Student: The target is the RNA nucleotidyltransferase from Dialister micraerophilus: MPGIRAVDGNKITDYNHDVKGSEMVEALFTRWKMADFSIKRISWLVRNHMKFHFFANNSNANRIRWVRRLAKSGQFENQKDLNEAFLQLLDVCKADIIGCGKDIKNTEGHVLFYNEIKNIIFKIPVSKKELKINKDIIKALEPFVGEGIKNLFERVQNGTLNNSNLALYKAALRYRRRQRNENT

The starting minibinder is: SLSDEEADEVVNAAALIIQVVLKANGITDPDVVTLDDLVRILKEAVAEYGVPPSKLERMAERVKEKLRAN

Folding the sequences together gives this model.
């Protein structure tokens, strides 16, 4: 019976921890959608499992740089895809802790770390479609729309431009003015 | 370079992740994952460390053993 402690037995604690650990690891697996796994995603998870503690123990600026590099890498379609990869990474790290016989509450720091990462992910666009572009911004960029959108996207990804309609509009006007001056 | 401790972490992580993948797909025979698959996975995972092919092969064999053990 789980959780029952034999008076004579120092074995009961080890037995229940082994069984409990296996059940917790199996619960983590239920979130994974396996039809889409590839050598690329498995390799990414292995690589980033090695990096997990480094970024968890470093400053917030190092965490932002890590996410920004991944957002710019071309490996992910959008913020949701990058977030899903980090959720899988969290699951791997939790399973690793549980597999070492440690208490599940030792994963609380990992969850807090992931929540910081999630907040960063959704501030850094991975796809141009995640820019808050509207018709006024497009008009403000004419006739340099394609190059202008690329410029705005890179600046937002780099953290030098806010992803808002107002900030993008002002930046679009400045970009067009600069392009007109350079072309005269 | 990749230290022995870092190589152990990589082997353990790869075995864990692949076991998760196999279980989620209902695959009970670990031999469906070939040594070539494991070498490819490890090569991409540790590309930044410049690990020689012979060491990648030994690490892949260790992953395979862990998968066969459970």
């Amino acid at each position: 019976m789980p959780g029952i402690r034999a008076v004579d037995g120092n074995k009961i604690t080890d037995y229940n921890h082994d069984v409990k650990g296996s059940e917790m690891v199996e619960a983590l697996f239920t979130r994974w959608k396996m039809a889409d796994f590839s050598i690329k995603r498995i390799s990414w998870l292995v690589r980033n499992h090695m990096k997990f503690h480094f970024f968890a123990n470093n400053s917030n600026a190092n965490r932002i740089r890590w996410v920004r590099r991944l957002a710019k890498s071309g490996q992910f379609e959008n913020q949701k895809d990058l977030n899903e990869a980090f959720l899988q990474l969290l699951d791997v790290c939790k399973a690793d802790i549980i597999g070492c016989g440690k208490d599940i509450k030792n994963t609380e720091g990992h969850v807090l770390f992931y929540n910081e990462i999630k907040n960063i992910i959704f501030k850094i666009p991975v796809s141009k479609k995640e820019l808050k572009i509207n018709k006024d911004i497009i008009k403000a960029l004419e006739p340099f729309v394609g190059e202008g959108i690329k410029n705005l996207f890179e600046r937002v990804q780099n953290g030098t431009l806010n992803n808002s309609n107002l900030a993008l509009y002002k930046a679009a006007l400045r970009y067009r003015r600069r392009q007109r001056n350079e072309n005269t | 370079s990749l230290s022995d401790e870092e190589a152990d972490e990589v082997v353990n992580a790869a075995a864990l992740i692949i076991q998760v993948v196999l279980k989620a797909n209902g695959i009970t025979d670990p031999d469906v994952v070939t040594l070539d698959d494991l070498v490819r996975i490890l090569k991409e995972a540790v590309a930044e460390y410049g690990v020689p092919p012979s060491k990648l092969e030994r690490m892949a064999e260790r992953v395979k053993e862990k998968l066969r053990a459970n």

Tutor: All the structures and effects discussed here come from computation, not from experiment.

Student: Does K23R do anything to binding at all?

Tutor: Not really, it is predicted to be neutral. K23, on the binder's first helix, lies against the target's F29 and forms a salt bridge with its E26. Arginine keeps the charge, but the pose shifts and it only grazes the target's Y15 and F29, so the bridge seems dispensable. K23 stays.

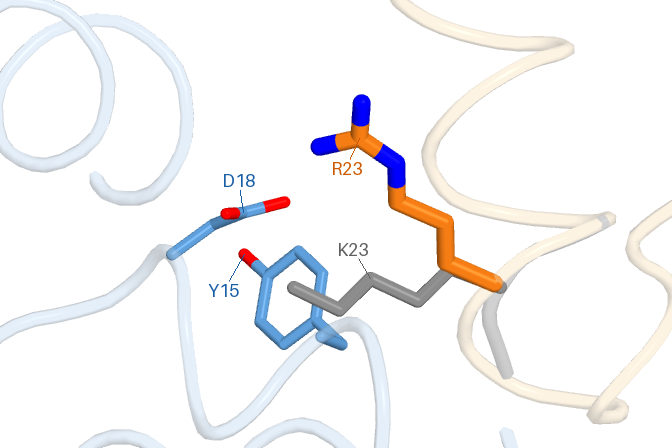
K23R near target Y15 and D18, with the old binder laid onto the new pose, the old side chain gray, the new one orange and target residues blue. The close-ups each come from a single predicted structure, whose polar contacts are dashed; the text follows the consensus of the predictions, so the two can differ.

Student: Is V10F worth synthesizing if my goal is tighter binding?

Tutor: Probably not; predicted binding looks unchanged. The first-helix valine rests on the target's M50, whereas phenylalanine, in a shifted pose, merely brushes its V46 and R47. The larger hydrophobic group apparently finds no snug site, and V10 remains.

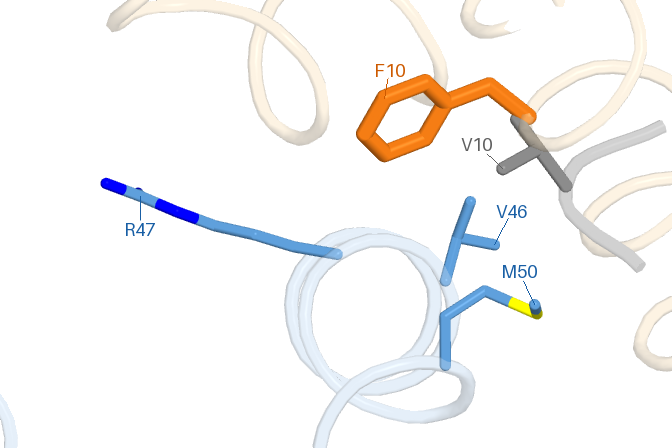
V10F beside target V46, R47 and M50.

Student: Does R40Y improve recognition of the target?

Tutor: No, modelled recognition is unaffected, so R40 stays. On the binder's second helix, both arginine and tyrosine lean on the target's I39, which suggests that either offers enough nonpolar surface. The pose moves, and binder L16 loses touch with target D96.

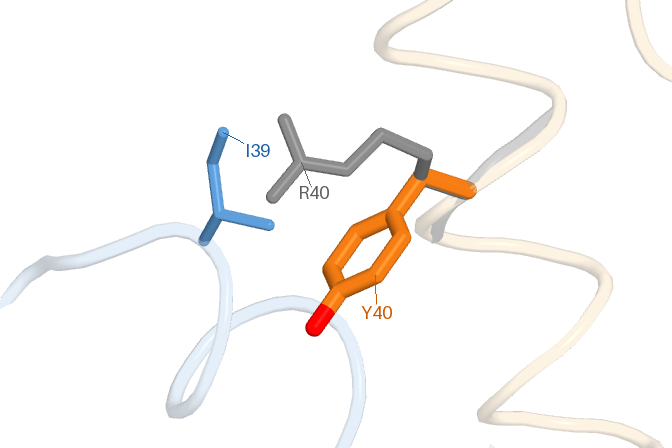
R40Y by target I39, with the old binder laid onto the new pose.

Student: How does D37W/A45W compare in affinity with the best design so far?

Tutor: It is predicted to fall far short and is dropped. On the second helix, D37 only skims target I39, while A45 nestles against target S43 and V46. The variant has no reliable pose. Tryptophan may be too bulky for the alanine's space, but this pair cannot separate the two replacements.

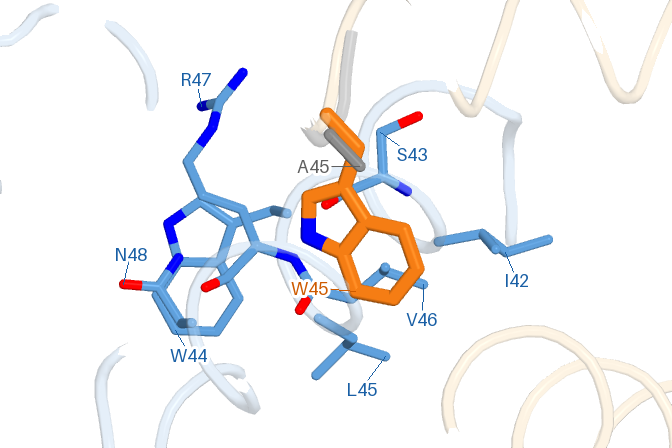
A45W laid onto the earlier pose, by target S43, V46 and R47.

Student: With L16F, would the binder hold the target more firmly?

Tutor: No, about as firmly as before, by prediction. The first-helix leucine touches target V92 and D96; phenylalanine keeps V92 and exchanges D96 for A95. Either hydrophobic side chain seems to suit this patch, and L16 is retained.

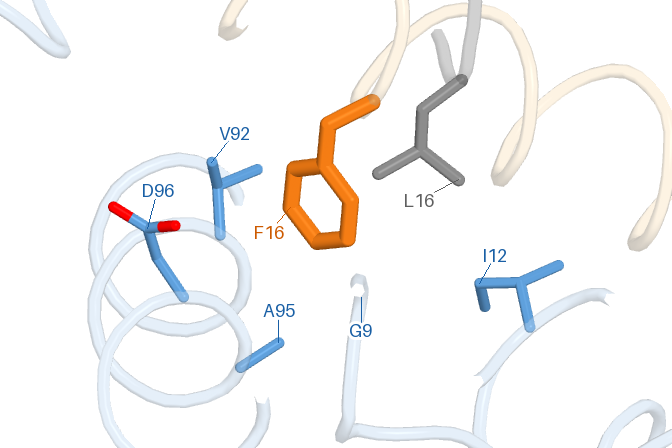
L16F with target V92, A95 and D96.

Student: Does E44S/Y49K have any effect on binding?

Tutor: Yes, it weakens predicted binding, so neither second-helix replacement is kept. E44 rests on target S43; in the shifted pose, serine instead hydrogen-bonds to target R47, including through its own backbone. Y49 covers target M50, but lysine finds no lasting partner. Losing the aromatic packing may outweigh the new bonds, though neither change is seen alone.

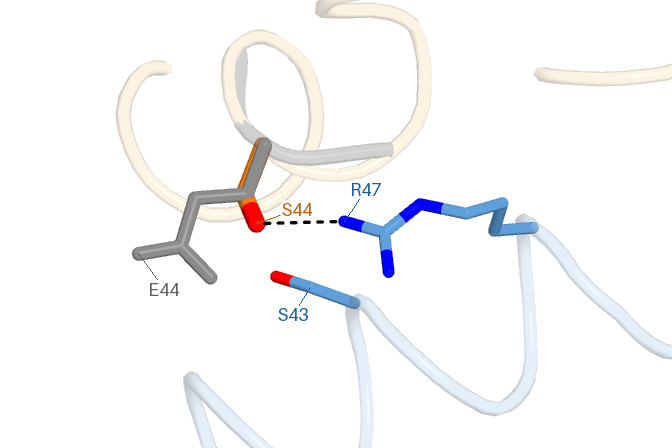
E44S by target S43 and R47, with the old binder laid onto the new pose.

Student: Would I41Y/E48W be worth making for tighter binding?

Tutor: No, it is expected to bind far worse and is set aside. On the second helix, I41 fits against target I39 and I42, and its backbone hydrogen-bonds to target S43. E48 forms a salt bridge with target K51. No dependable pose emerges with the aromatics. Crowding, the lost charge or both could be responsible.

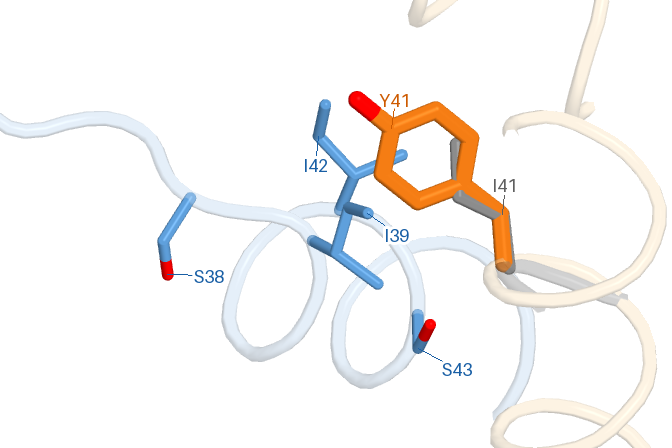
I41Y laid onto the earlier pose, near target I39, I42 and S43.

Student: Does A14F give better recognition of the target?

Tutor: No, predicted recognition worsens greatly. A14, on the first helix, sits directly against target V46, and with phenylalanine the binder cannot be placed with confidence. Probably a methyl group fits here and a ring does not. A14 stays.

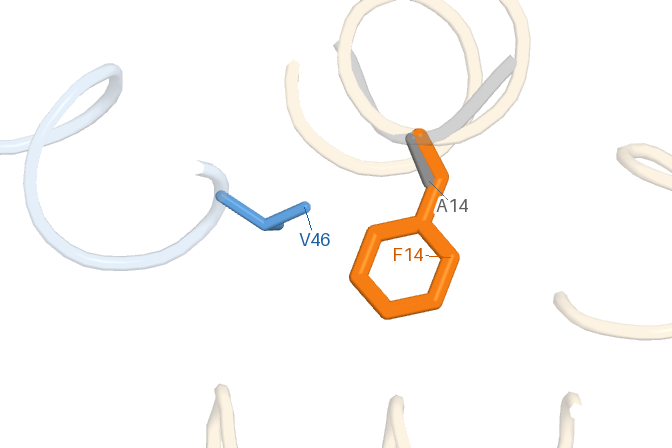
A14F laid onto the earlier pose, beside target V46.

Student: How does the affinity of A45K compare with the best design so far?

Tutor: Its computed affinity falls far short, so A45 stays. The alanine's fit against target S43 and V46 gives way to an uncertain pose. Lysine's charge could matter, but the earlier variant with uncharged tryptophan here also fares badly, so lack of room is the simpler inference.

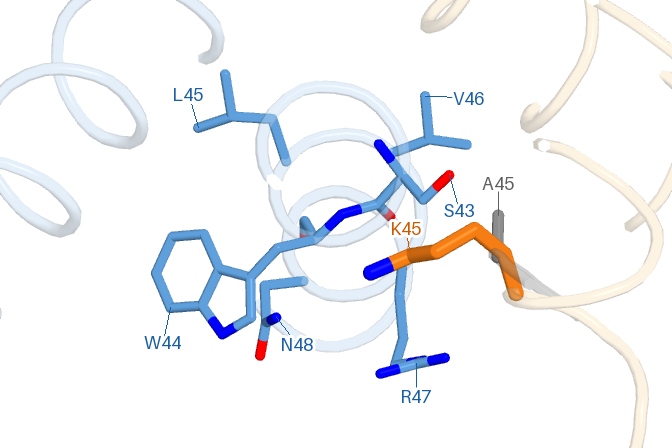
A45K laid onto the earlier pose, by target S43, V46 and R47.

Student: Would N25Q give the binder a firmer hold?

Tutor: Yes, a firmer one is predicted, and this becomes the best design so far. Late in the first helix, asparagine hardly reaches target M34. Glutamine hydrogen-bonds to the backbone of target A35, in a loop, plausibly because its extra methylene brings the amide within range. The gain comes despite binder V21 losing contact with target I42.

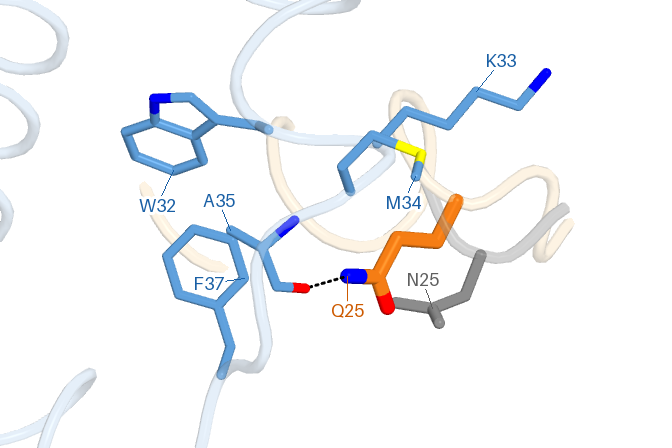
N25Q with target W32, M34 and A35.

Student: On that design, does I41V change binding at all?

Tutor: Not really, the prediction is neutral, and I41 is kept. Valine preserves the packing against target I39 and I42 and the backbone hydrogen bond to target S43. A slightly smaller branched hydrophobic residue seems able to do the same job.

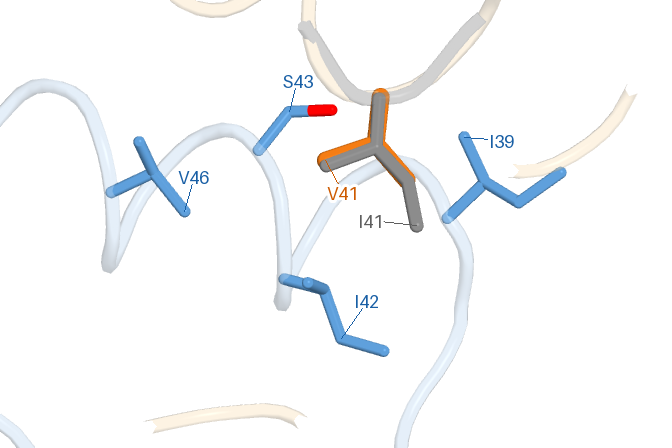
I41V among target I39, I42 and S43.

Student: Is R40Q worth synthesizing to gain affinity?

Tutor: Probably not; modelled binding is about the same, so R40 remains. Glutamine still lies against target I39, although binder E44 and A45 stop packing against target S43. With tyrosine also tolerated, the positive charge appears unnecessary here.

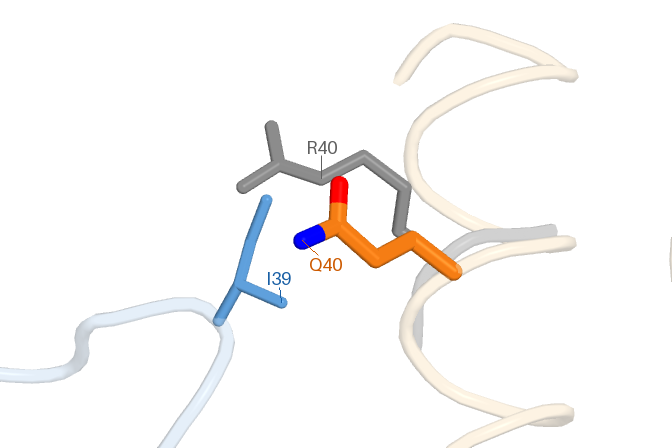
R40Q beside target I39.

Student: Does V20L/A47E improve recognition?

Tutor: Yes, predicted recognition improves, and both replacements are carried forward. On the first helix, V20 touches target L28 and W32, while leucine meets target F29, W32 and A95. On the second, position 47 only grazes target R47 as either alanine or glutamate. Leucine may fill the hydrophobic patch better, and glutamate may attract the arginine, but neither can be credited alone.

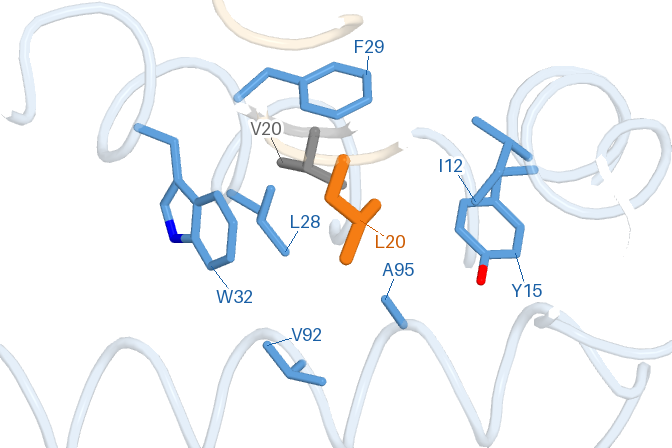
V20L among target L28, F29, W32 and A95.

Student: Where does I18L stand in affinity against the best design so far?

Tutor: Far below it in the predictions, so I18 stays. This first-helix isoleucine has only a glancing contact with target I42, yet leucine leaves no trustworthy pose. The contacts do not explain so large a loss; perhaps the different branching disturbs the binder's own packing.

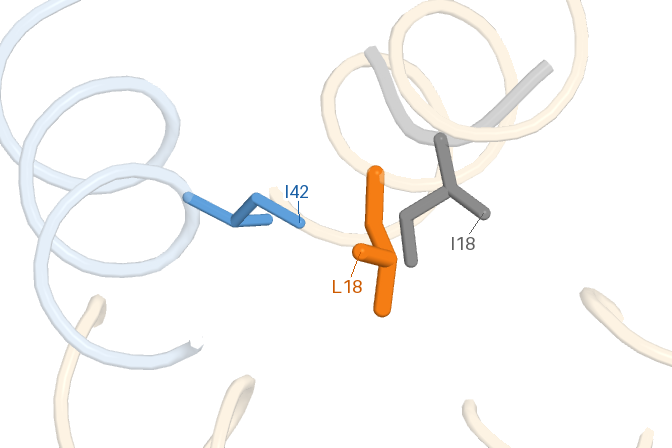
I18L laid onto the earlier pose, near target I42.

Student: Would the binder grip more firmly with T28E?

Tutor: Yes, it is predicted to, and T28E joins the best design so far. Neither threonine nor glutamate at this binder loop position keeps a steady contact with the target, so the contacts leave the gain unexplained.

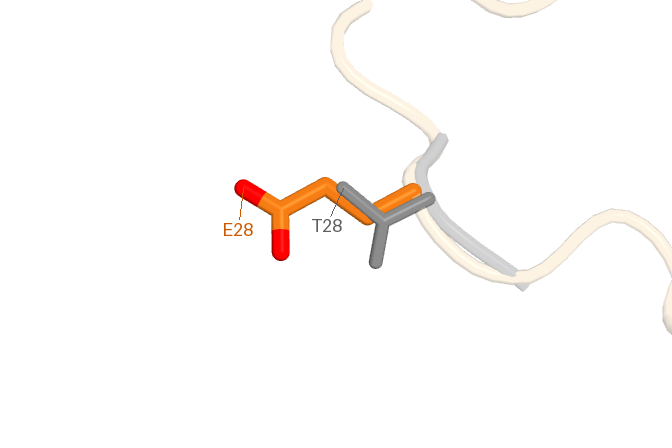
T28E, with no target residue close enough to be drawn.

Student: Does A24V do anything to binding?

Tutor: Yes, it is predicted to weaken it, and A24 stays. This first-helix alanine sits against target F29 and W32. Valine keeps those contacts and adds target K33, but binder Q25 loses its own contact with K33 and its hydrogen bonds to the target backbone at W32 and A35. The added bulk seems to dislodge its neighbour.

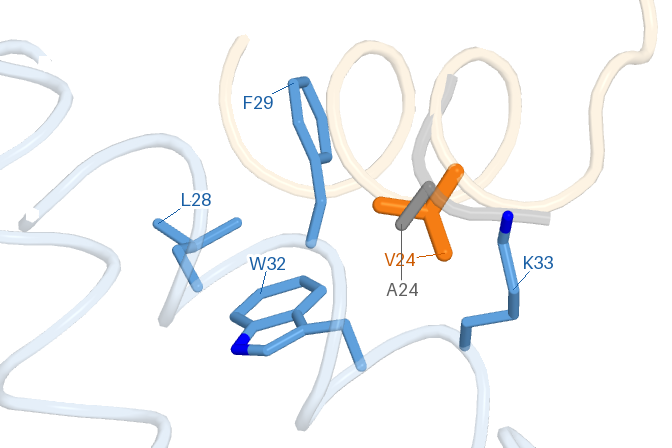
A24V with target F29, W32 and K33.

Student: If I want tighter binding, is Q25K worth making?

Tutor: Probably not; computed binding looks unchanged, and Q25 remains. Glutamine hydrogen-bonds to the target backbone at W32 and A35 and leans on target K33. Lysine bonds to the backbone of those same residues, K33 included, while binder L20 gains contact with target F29. A long hydrogen-bond donor seems to serve, charged or not.

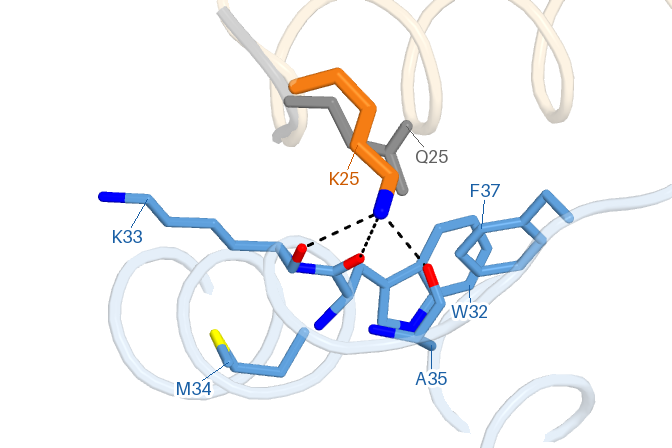
Q25K beside target W32, K33 and A35.

Student: Which design is best overall?

Tutor: The one carrying V20L/N25Q/T28E/A47E, which has a confidently modelled interface and is predicted to bind far better than the start: SLSDEEADEVVNAAALIIQLVLKAQGIEDPDVVTLDDLVRILKEAVEEYGVPPSKLERMAERVKEKLRAN

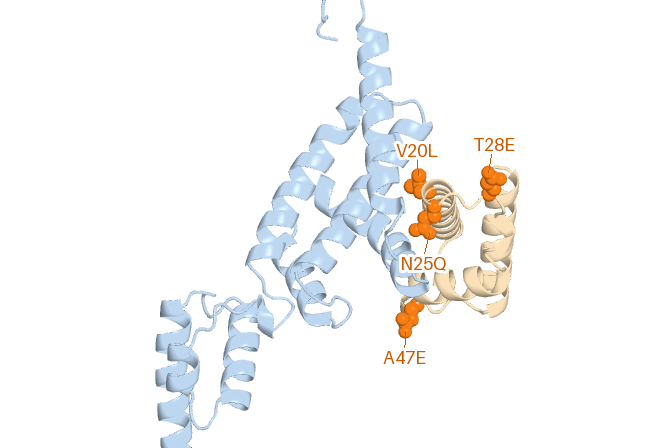
The final complex, with the target pale blue, the binder pale orange and the side chains that differ from the start as orange spheres.

Student: What does this target want from a binder?

Tutor: The predictions favor a hydrophobic face spread over two helices. On the binder's first helix, I17 meets target L45, V46 and V92, L20 meets target L28, W32, V92 and A95, and V21 meets target W32 and F37. On the second, isoleucine or valine at 41 covers target I39 and I42. Beside this face, they favor a long donor at binder position 25, glutamine or lysine, that reaches the target backbone around W32 and A35. The binder's glutamates at 28 and 47 belong to the favored design too, though the first has no clear mechanism and the second is never assessed alone.

Binder positions 10, 16, 23 and 40 tolerate the replacements tried, without gain. The predictions favor keeping alanine at 14, 24 and 45, where added bulk appears harmful, and isoleucine at 18, where even leucine is costly. They also argue against I41Y/E48W and E44S/Y49K as pairs. A new contact is not enough by itself: the modelled interface seems to reward extra reach where there is room and to penalize bulk where the helices already sit close to the target.